The binder covers a surface of ArlR, a DNA-binding response regulator from Bacillales, where helices meet short strands and loops. Arginines and lysines lie there among acidic groups and exposed valines.

The target sequence, possibly a single domain, is: GSKDIIDVNGITIDKNAFKVTVNGAEIELTKTEYDLLYLLAENKNHVMQREQILNHVWGYNSEVETNVVDVYIRYLRNKLKPYDRDKMIETVRGVGYVIR

The starting antibody Fv is: VH: QVQLVQSGAEVRKPGASVTVSCKTSGYTLTDNFLVWVRQAPGQGLEWMGVINIDEDEAYFAQKFKGRVTLTRDTSTSTVFMELSSLRSDDTAIYYCARLYKIDTDDENVYVMGFWGQGTLVTVSS VL: DIVMTQSPLSLPVTPGEAASISCRSSQSHLEDLLPDYLDWYLQKPGQSPQLLIYLLSNRFTGVPHRFSGSGSGTEFTLKISRVEAEDVGVYYCMQDLDGLTFGQGTKVEIK

Computed backbone of the complex, before any changes:
């Protein structure tokens, strides 16, 4: 159904296949990178705090490592860059990240 | 020409509360975020929190959770920072700063590009 | 807890001389993975802070080209190629990892 597919800025996320594509080309993401992209895409235009991202992607037991969010954003941007989609993830100083 | 104008100096006794206002003017193409930073006499800069004015959501540095409230009045384009249960070590200059969105070749980022003039809050008995 | 350590804390310079300010982040276990979320600010005497450099090396609008930023991992440097009298003040690095953390400041003054 339509809930199984998310399309954000030309990126297609297929929840059933656990698959992310751009113009038919699959982007190979780790599970953590997929979960991060999915969270931001699902909340398009809503700025997500680092702590919110950490809790949703890594779980509530990660109290001292919110900067892991910043590392995985870098990994995700690097994998999106060949498809000119890295800039859709924007950084908000003191808060976190948003997909536009 | 974004401008941030803060309210005047305040004197308070320990245990009281203080409110500092920050009025914004000018047009911006970015989300409306206002950051609060303070500077005790002879000391460096200390982040207190940030408010997303458009969504009326506030985020606080851990040190200030429970003592700082950030609110806004969209009709006057003004943000209010209230610090409660004041102590003498809360004496400081309090600054507001507005985030400015910059589109670079590598990424889009919001930075503290515009600052208010500062408000001295003195806490003494 | 993230600590940003600046050196030197006091930097007297002769006008026209180059100046260099160092900033180190306490996050050594993530140093190869850290993004370039480092900004530099100048606070001139009696003034509010002003942004100089964002994202490690990008000059903010109106900042003279004599200011440049560099670094990687946990070590960052602000350079002023030729110090002018208007450059006096306190320089702060700031890293946005789990909130905003400022260094303790480096006071630049004309000797």
């Amino acid at each position: 159904g339509s809930k199984d597919i998310i399309d954000v800025n030309g990126i297609t996320i297929d929840k059933n296949a656990f698959k992310v594509t751009v113009n038919g080309a699959e982007i190979e993401l780790t599970k953590t990178e997929y979960d991060l992209l999915y969270l931001l895409a699902e909340n398009k235009n809503h700025v997500m705090q680092r702590e919110q991202i950490l809790n949703h992607v890594w779980g509530y037991n990660s109290e001292v490592e919110t900067n892991v969010v910043d590392v995985y954003i870098r990994y995700l941007r690097n994998k999106l860059k060949p498809y000119d989609r890295d800039k859709m993830i924007e950084t908000v100083r003191g808060v976190g990240y948003v997909i536009r | 020409q974004v401008q941030l104008v803060q309210s005047g100096a305040e004197v308070r006794k320990p245990g009281a509360s203080v409110t500092v206002s920050c009025k914004t003017s000018g047009y911006t193409l970015t989300d409306n975020f206002l950051v609060w930073v303070r500077q005790a006499p002879g000391q460096g800069l200390e982040w207190m929190g940030v408010i997303n004015i458009d969504e009326d959501e506030a985020y606080f540095a851990q040190k200030f959770k429970g003592r700082v409230t950030l609110t806004r009045d969209t009709s006057t384009s003004t943000v209010f920072m209230e610090l409660s249960s004041l102590r003498s070590d809360d004496t400081a200059i309090y600054y507001c700063a507005r985030l400015y969105k910059i589109d670079t070749d590598d990424e889009n980022v919001y930075v503290m590009g515009f600052w208010g003039q500062g408000t001295l809050v003195t806490v003494s008995s | 807890d993230i600590v940003m350590t600046q050196s030197p804390l006091s930097l007297p310079v002769t006008p026209g001389e180059a100046a260099s300010i160092s900033c180190r982040s306490s996050q050594s276990h993530l140093e190869d993975l850290l993004p370039d979320y480092l900004d530099w600010y100048l606070q001139k005497p009696g003034q509010s802070p002003q942004l100089l450099i964002y994202l490690l090396s990008n000059r903010f609008t109106g900042v003279p080209h004599r200011f440049s930023g560099s670094g990687s991992g946990t070590e960052f440097t602000l350079k002023i190629s030729r110090v002018e009298a208007e450059d006096v003040g306190v320089y702060y690095c700031m890293q946005d990892l789990d909130g905003l953390t400022f260094g303790q400041g480096t006071k630049v003054e004309i000797k």

Residues marked HC (heavy chain) or LC (light chain) belong to the binder, and unmarked ones to the target. Numbering is sequential along each chain. All structures, and all verdicts on binding, come from computation rather than experiment. Each step mutates the template, meaning the best design so far, and is compared with it.

Problem: HC Asp103, in CDR-H3, only grazes Lys87. What does HC D103M do?

Solution: The mutation is predicted to be neutral and is not kept. Methionine finds no steady partner, and the aspartate apparently had little to lose.

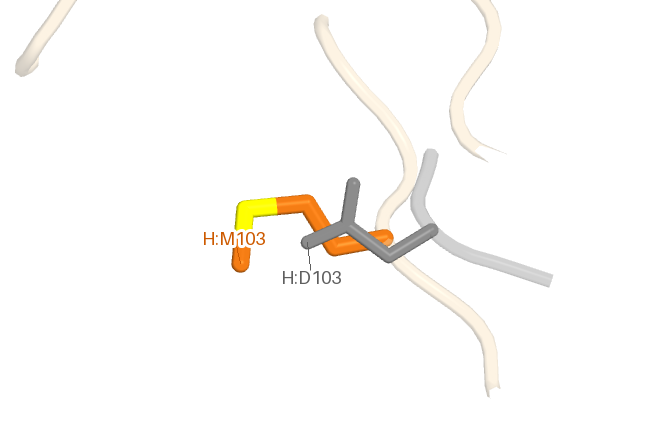
HC D103M has no target residue close enough to draw; close-ups show old side chains in gray, new ones in orange and target residues in blue. Dashes in these pictures mark polar contacts in a single prediction; the text follows the consensus of the predictions, so the two can differ.

Problem: HC Asp105 brushes Lys87, and LC Leu100 in CDR-L3 rests on Gly94. What follows from HC D105N with LC L100E?

Solution: Computed binding holds level, so the template stays. Both replacements keep the old contacts, suggesting some tolerance for changes of charge here.

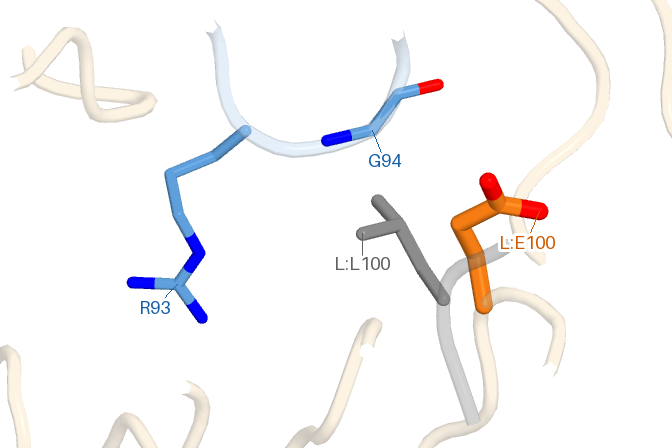
LC L100E is shown with Arg93 and Gly94.

Problem: HC Val111 lightly touches Arg93. LC Tyr37, in CDR-L1, lies against Asp70, Thr91 and Tyr97, hydrogen bonding to the last. How do HC V111Y and LC Y37S fare?

Solution: The pair scores below the template and is dropped. No reliable pose emerges, so contacts cannot explain the result.

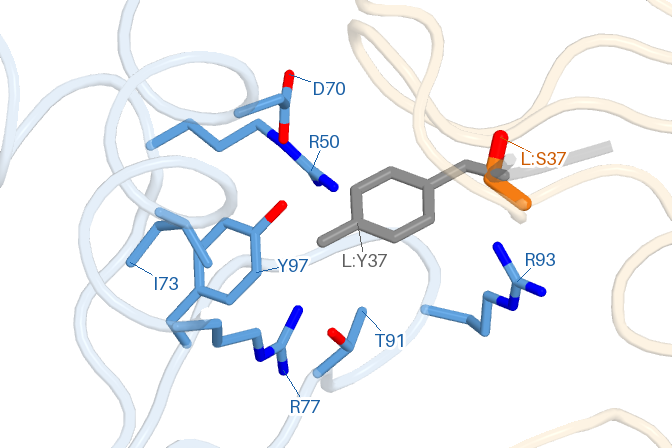
LC Y37S is shown with Arg50, Asp70, Arg93 and Tyr97 among its neighbors.

Problem: In CDR-L1, LC Leu33 leans on Val71, while LC Leu34 has no stable contact. What happens with LC L33I and LC L34A?

Solution: The modelled interaction is about as strong as before, and neither is kept. LC Ile33 meets Arg74, which LC Ala34 just grazes. Hydrogen bonds to Thr91, Tyr97 and Arg100 disappear elsewhere, perhaps offsetting any gain.

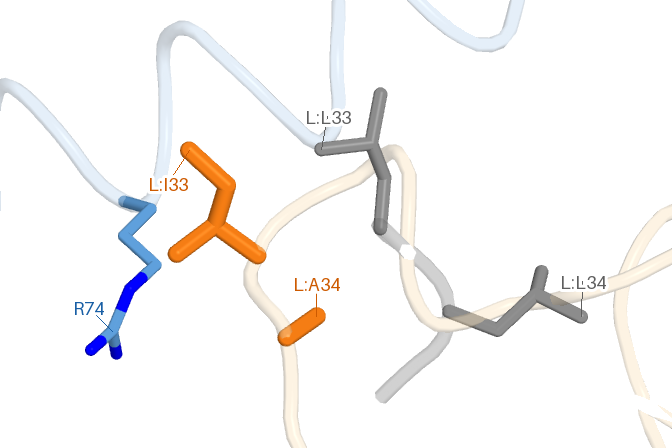
LC L33I and LC L34A are shown near Arg74, with the old binder laid onto the new pose.

Problem: With LC Leu33 still against Val71, what does LC L33I do alone?

Solution: Computed binding goes up, and this design becomes the template. The isoleucine spans Asp70, Val71 and Arg74, while nearby LC Asp36 gains a salt bridge to Arg74 and a backbone hydrogen bond to Arg93. Branching closer to the backbone probably fits this helix face better. By comparison, LC L34A seems to have cancelled the benefit.

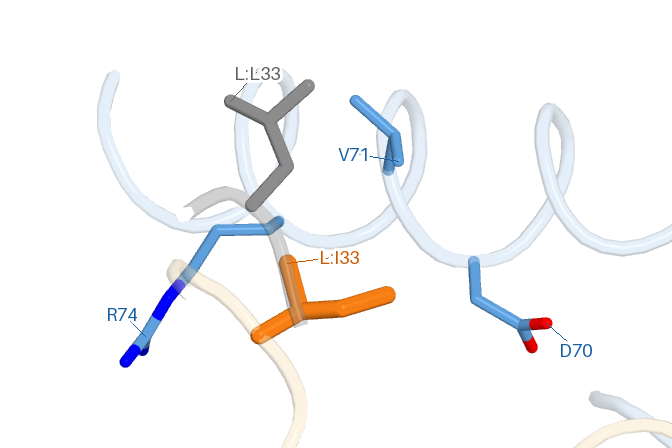
LC L33I is shown with Asp70, Val71 and Arg74, with the old binder laid onto the new pose.

Problem: LC Leu97, in CDR-L3, sits against Asp70. What is the effect of LC L97F?

Solution: It is predicted to be deleterious and is discarded. The phenylalanine contacts Arg50, Asn67 and Asp70, but HC Phe33 loses Val95, and HC Val109 loses Thr91 and Arg93. The larger ring may gain local contact by unseating the heavy chain.

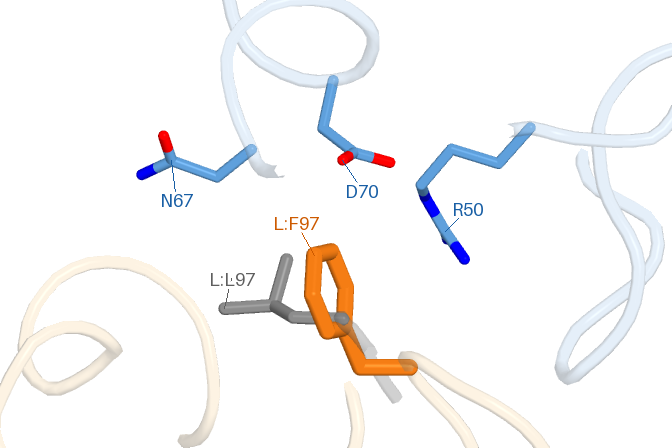
LC L97F is shown with Arg50, Asn67 and Asp70.

Problem: HC Asp106 skims Lys87, and LC Asp39 forms a salt bridge with Arg93. HC Tyr110 covers Glu90 and Val92, pairs its backbone with Thr91 and Arg93, and hydrogen bonds to Arg100. What comes of HC D106A, HC Y110S and LC D39Y?

Solution: The modelled interaction gets weaker, and the template stands. HC Ala106 remains marginal, HC Ser110 merely brushes Arg93, and LC Tyr39 holds Arg93 by a hydrogen bond instead of a charge pair. Losing either the ring or the salt bridge could account for this.

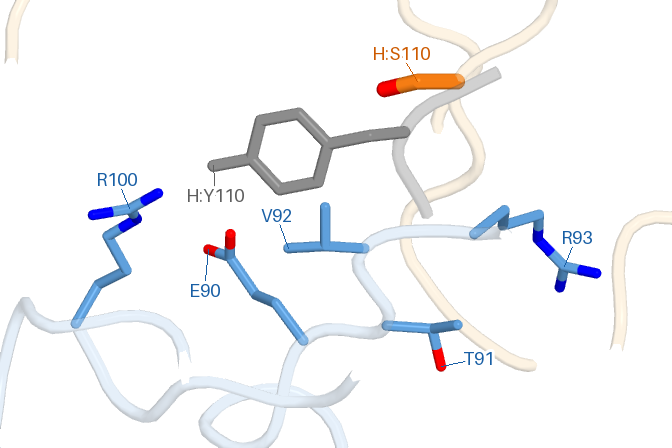
HC Y110S is shown with Glu90, Thr91, Val92, Arg93 and Arg100.

Problem: HC Asp31 in CDR-H1 pairs with Arg100, HC Tyr110 lines the Glu90 to Arg93 stretch, and LC Tyr37 touches Asp70 and Tyr97. How do HC D31Q, HC Y110N and LC Y37K compare?

Solution: Computed binding drops sharply, and all are rejected. The pose moves, HC Gln31 loses Arg100, and HC Asn110 hydrogen bonds to Glu90 and Thr91 without covering Val92. LC Lys37 brings positive charge close to Arg50, a likely repulsion, though the blame cannot be divided.

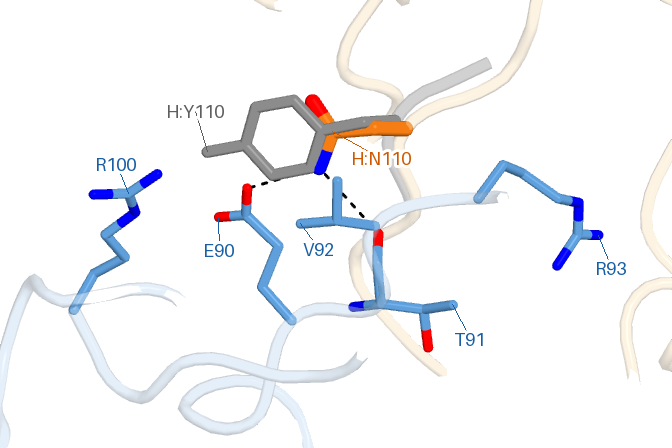
HC Y110N is shown with Glu90, Thr91, Val92, Arg93 and Arg100.

Problem: In this template HC Glu107 only grazes Lys87, whereas LC Asp96 makes salt bridges with Arg50 and Arg93. What do HC E107D and LC D96H do?

Solution: They score below the template and are set aside. HC Asp107 stays peripheral. LC His96 still hydrogen bonds to Arg93, but both salt bridges vanish, suggesting that this spot between two arginines needs a negative charge.

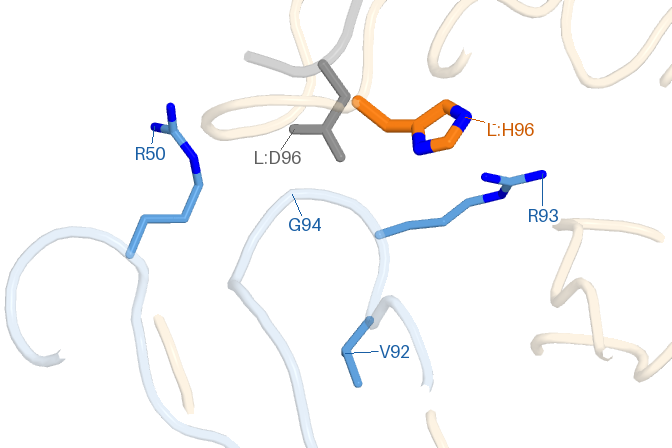
LC D96H is shown with Arg50, Val92, Arg93 and Gly94.

Problem: LC Ile33 covers Asp70, Val71 and Arg74, and LC Tyr37 meets Asp70 and Tyr97. What results from LC I33Y with LC Y37S?

Solution: Computed binding goes down, leaving the template in place. LC Tyr33 makes no lasting contact, and LC Ser37 only skims Arg93. Plausibly one is too bulky for the helix face and the other too short to reach it.

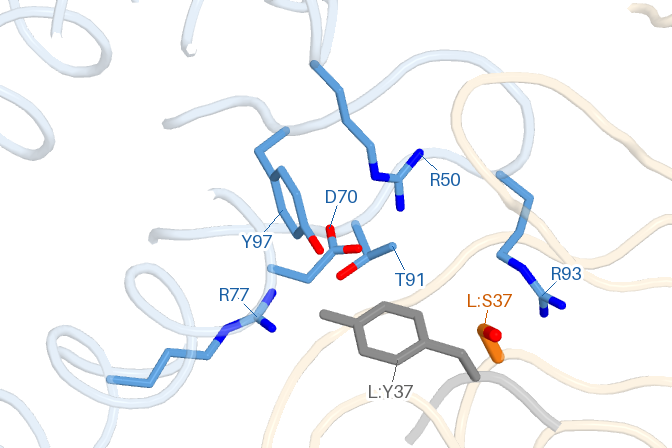
LC Y37S is shown with Arg50, Asp70, Arg77, Thr91, Arg93 and Tyr97.

Problem: HC Leu99 in CDR-H3 and LC Leu55 in CDR-L2 both brush Arg93, the former also Val92, which HC Tyr110 covers. What about HC L99D, HC Y110K and LC L55G?

Solution: The combination is predicted to be deleterious and goes no further. HC Asp99 gains a salt bridge to Arg93, HC Lys110 leaves Glu90 and Val92, and LC Gly55 has no steady contact. The binder shifts, pulling HC Phe33 off Val47 and Val95. One new charge pair apparently cannot repay that much packing.

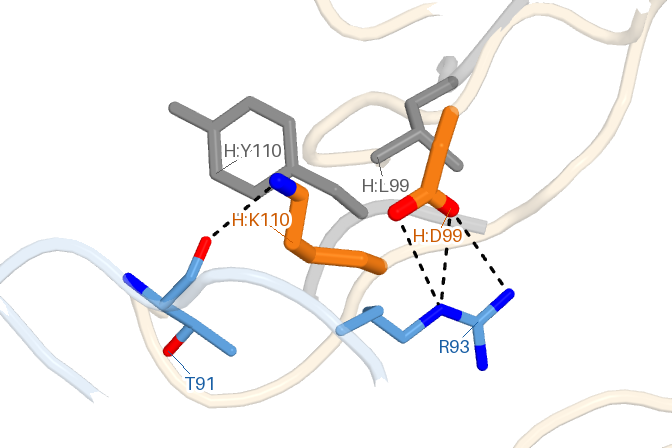
HC Y110K and HC L99D are shown with Thr91 and Arg93, with the old binder laid onto the new pose.

Problem: HC Asp106 has slight contact with Lys87, and the HC Tyr110 side chain both covers the strand and hydrogen bonds to Arg100. How do HC D106L and HC Y110F perform?

Solution: The modelled interaction weakens, so neither is retained. HC Leu106 reaches Arg77. HC Phe110 lies on Thr91 and Val92 but lacks the tyrosine's hydrogen bonds, including those from its backbone. The hydroxyl may help position the loop, although the leucine could also be responsible.

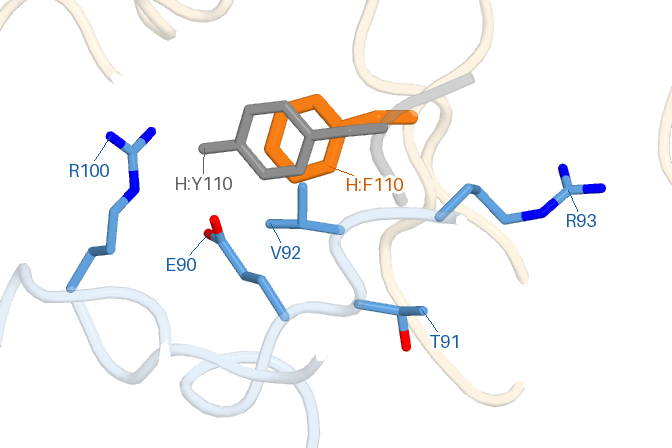
HC Y110F is shown with Glu90, Thr91, Val92, Arg93 and Arg100.

Problem: HC Phe33 in CDR-H1 nestles among Val47, Val92 and Val95, HC Asp105 grazes Lys87, and LC Asp96 bridges Arg50 and Arg93. What do HC F33Y, HC D105E and LC D96L bring?

Solution: This design scores below the template, which stays. HC Tyr33 keeps only Val92, HC Glu105 has no stable partner, and LC Leu96 cannot form salt bridges. A polar hydroxyl among valines and an uncharged group between arginines are both plausible costs.

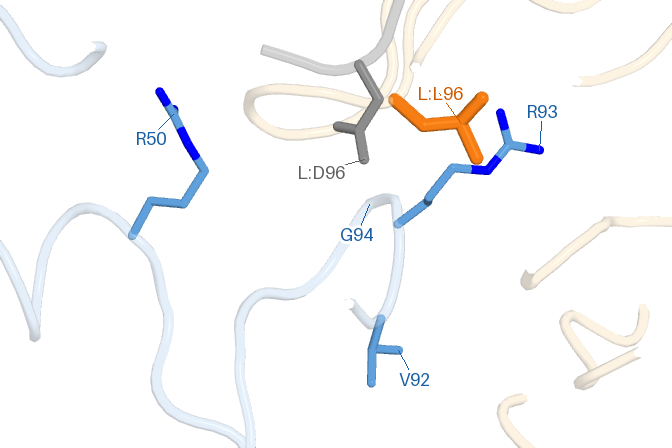
LC D96L is shown with Arg50, Val92, Arg93 and Gly94.

Problem: HC Asn108 rests on Glu90 and pairs its backbone with Thr91, while LC Tyr37 contacts Asp70 and Tyr97. What happens with HC N108I and LC Y37L?

Solution: The pair is predicted to be beneficial, and both enter the template. HC Ile108 preserves the backbone pairing and packs against Lys87 as well as Glu90. LC Leu37 only brushes Arg93, so the tyrosine's contacts seem dispensable. Isoleucine suits extended backbones and the carbon stems of charged side chains, which may explain the gain, but neither mutation is tested alone.

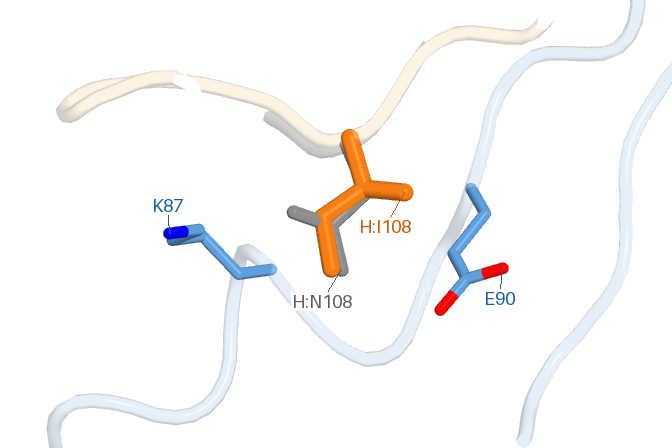
HC N108I is shown with Lys87 and Glu90.

Problem: HC Leu99 makes only glancing contact with Val92 and Arg93. What does HC L99Y do?

Solution: Computed binding falls, and leucine stays. The tyrosine lies against Arg93 and hydrogen bonds to its backbone, yet HC Phe33 and HC Val50 both lose Val95. As with aspartate here, engaging Arg93 seems to come at the expense of the valine patch.

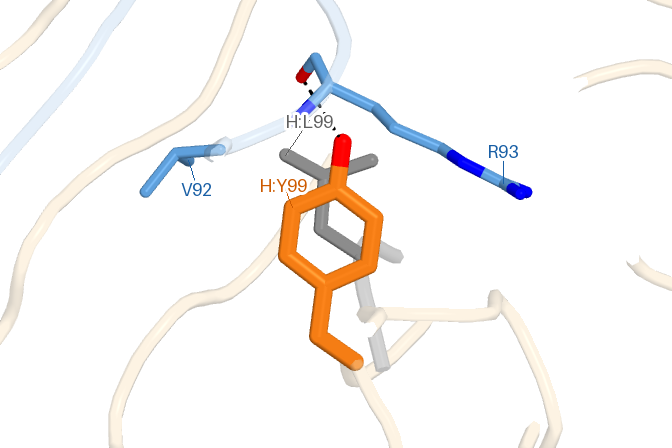
HC L99Y is shown with Val92 and Arg93.

Problem: HC Glu107 now engages Arg77 and Thr91, the LC Asp32 backbone hydrogen bonds to Arg74, and LC Leu100 touches Arg93 and Gly94. How do HC E107D, LC D32R and LC L100Y fare?

Solution: The modelled interaction gets much weaker, and none is adopted. HC Asp107 keeps its partners, LC Tyr100 adds a hydrogen bond to the Arg93 backbone, and LC Arg32 loses Arg74. Repulsion between those two arginines is one candidate cause, and crowding by the tyrosine another.

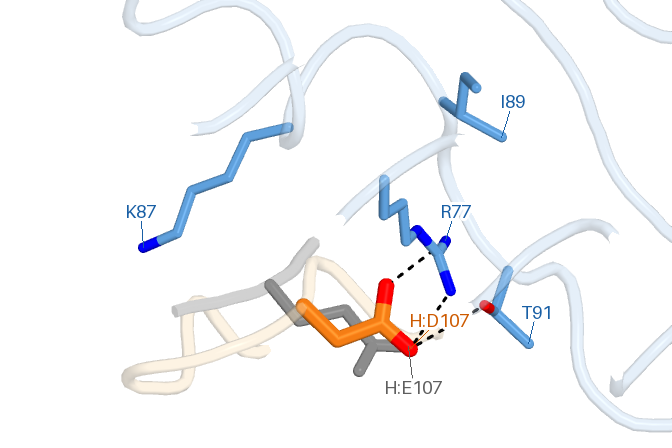
HC E107D is shown with Arg77, Lys87, Ile89 and Thr91.

Problem: HC Phe33 contacts three valines, HC Glu57 in CDR-H2 skims His46, and HC Leu99 grazes Val92 and Arg93. What follows from HC F33Y, HC E57K and HC L99E?

Solution: The trio scores far below the template and is abandoned. HC Tyr33, HC Lys57 and HC Glu99 hydrogen bond to Arg100, His46 and the Arg93 backbone, respectively. But HC Tyr33 again misses Val47 and Val95, and the new polar contacts probably cannot replace that hydrophobic burial.

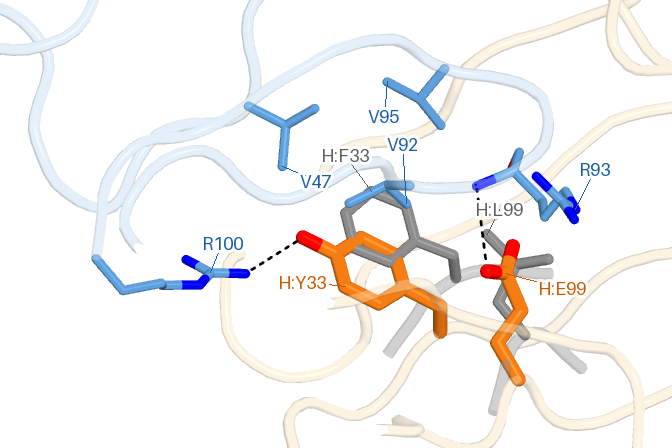
HC F33Y and HC L99E are shown with Val47, Val92, Arg93, Val95 and Arg100.

Problem: HC Asp31 forms a salt bridge with Arg100, HC Val109 rests on Thr91 and Arg93, and LC Asp32 holds Arg74 through its backbone. What comes of HC D31N, HC V109I and LC D32E?

Solution: Computed binding rises, and all three join the template. Each keeps its partners, with HC Asn31 now holding Arg100 by a hydrogen bond. The extra carbon of HC Ile109 might fill space better, but the contacts do not really explain the gain.

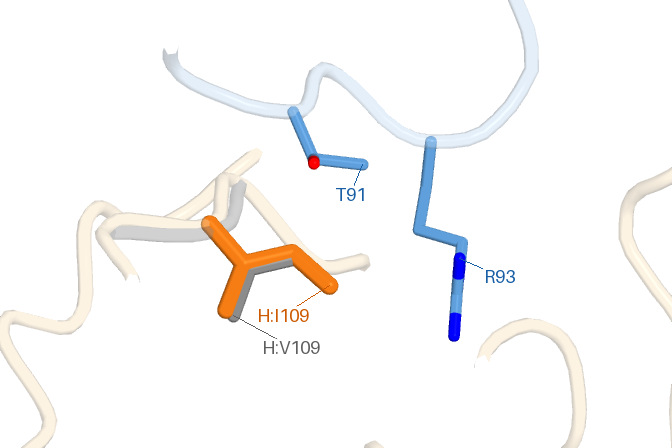
HC V109I is shown with Thr91 and Arg93.

This design is the best overall and is predicted to bind far better than the start, in a confidently modelled pose. It carries HC D31N, N108I and V109I, and LC D32E, L33I and Y37L.

Its sequence is: VH: QVQLVQSGAEVRKPGASVTVSCKTSGYTLTNNFLVWVRQAPGQGLEWMGVINIDEDEAYFAQKFKGRVTLTRDTSTSTVFMELSSLRSDDTAIYYCARLYKIDTDDEIIYVMGFWGQGTLVTVSS VL: DIVMTQSPLSLPVTPGEAASISCRSSQSHLEEILPDLLDWYLQKPGQSPQLLIYLLSNRFTGVPHRFSGSGSGTEFTLKISRVEAEDVGVYYCMQDLDGLTFGQGTKVEIK

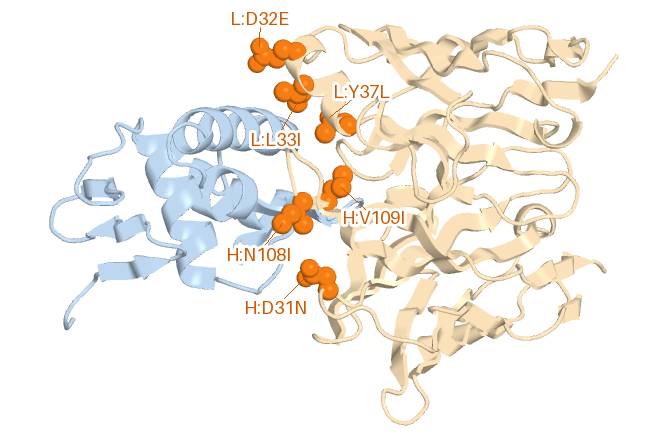
The final complex shows the target in pale blue, the binder in pale orange and side chains that differ from the start as orange spheres.

The predictions favor a CDR-H3 that pairs with the target backbone at Thr91 and Arg93, using isoleucines at HC 108 and 109 and tyrosine at HC 110. They favor phenylalanine at HC 33 against Val47, Val92 and Val95, isoleucine at LC 33 on the helix, and aspartates at LC 39 and 96 facing Arg93 and, for the latter, Arg50. Of the retained mutations, only LC L33I is supported in isolation.

They disfavor aromatic bulk at LC 97 and HC 99 and, on evidence from combined mutations, positive charge at LC 32 or 37. Above all, avoid winning a new contact by loosening the hold on Val95, a loss that recurs in designs predicted to bind more weakly.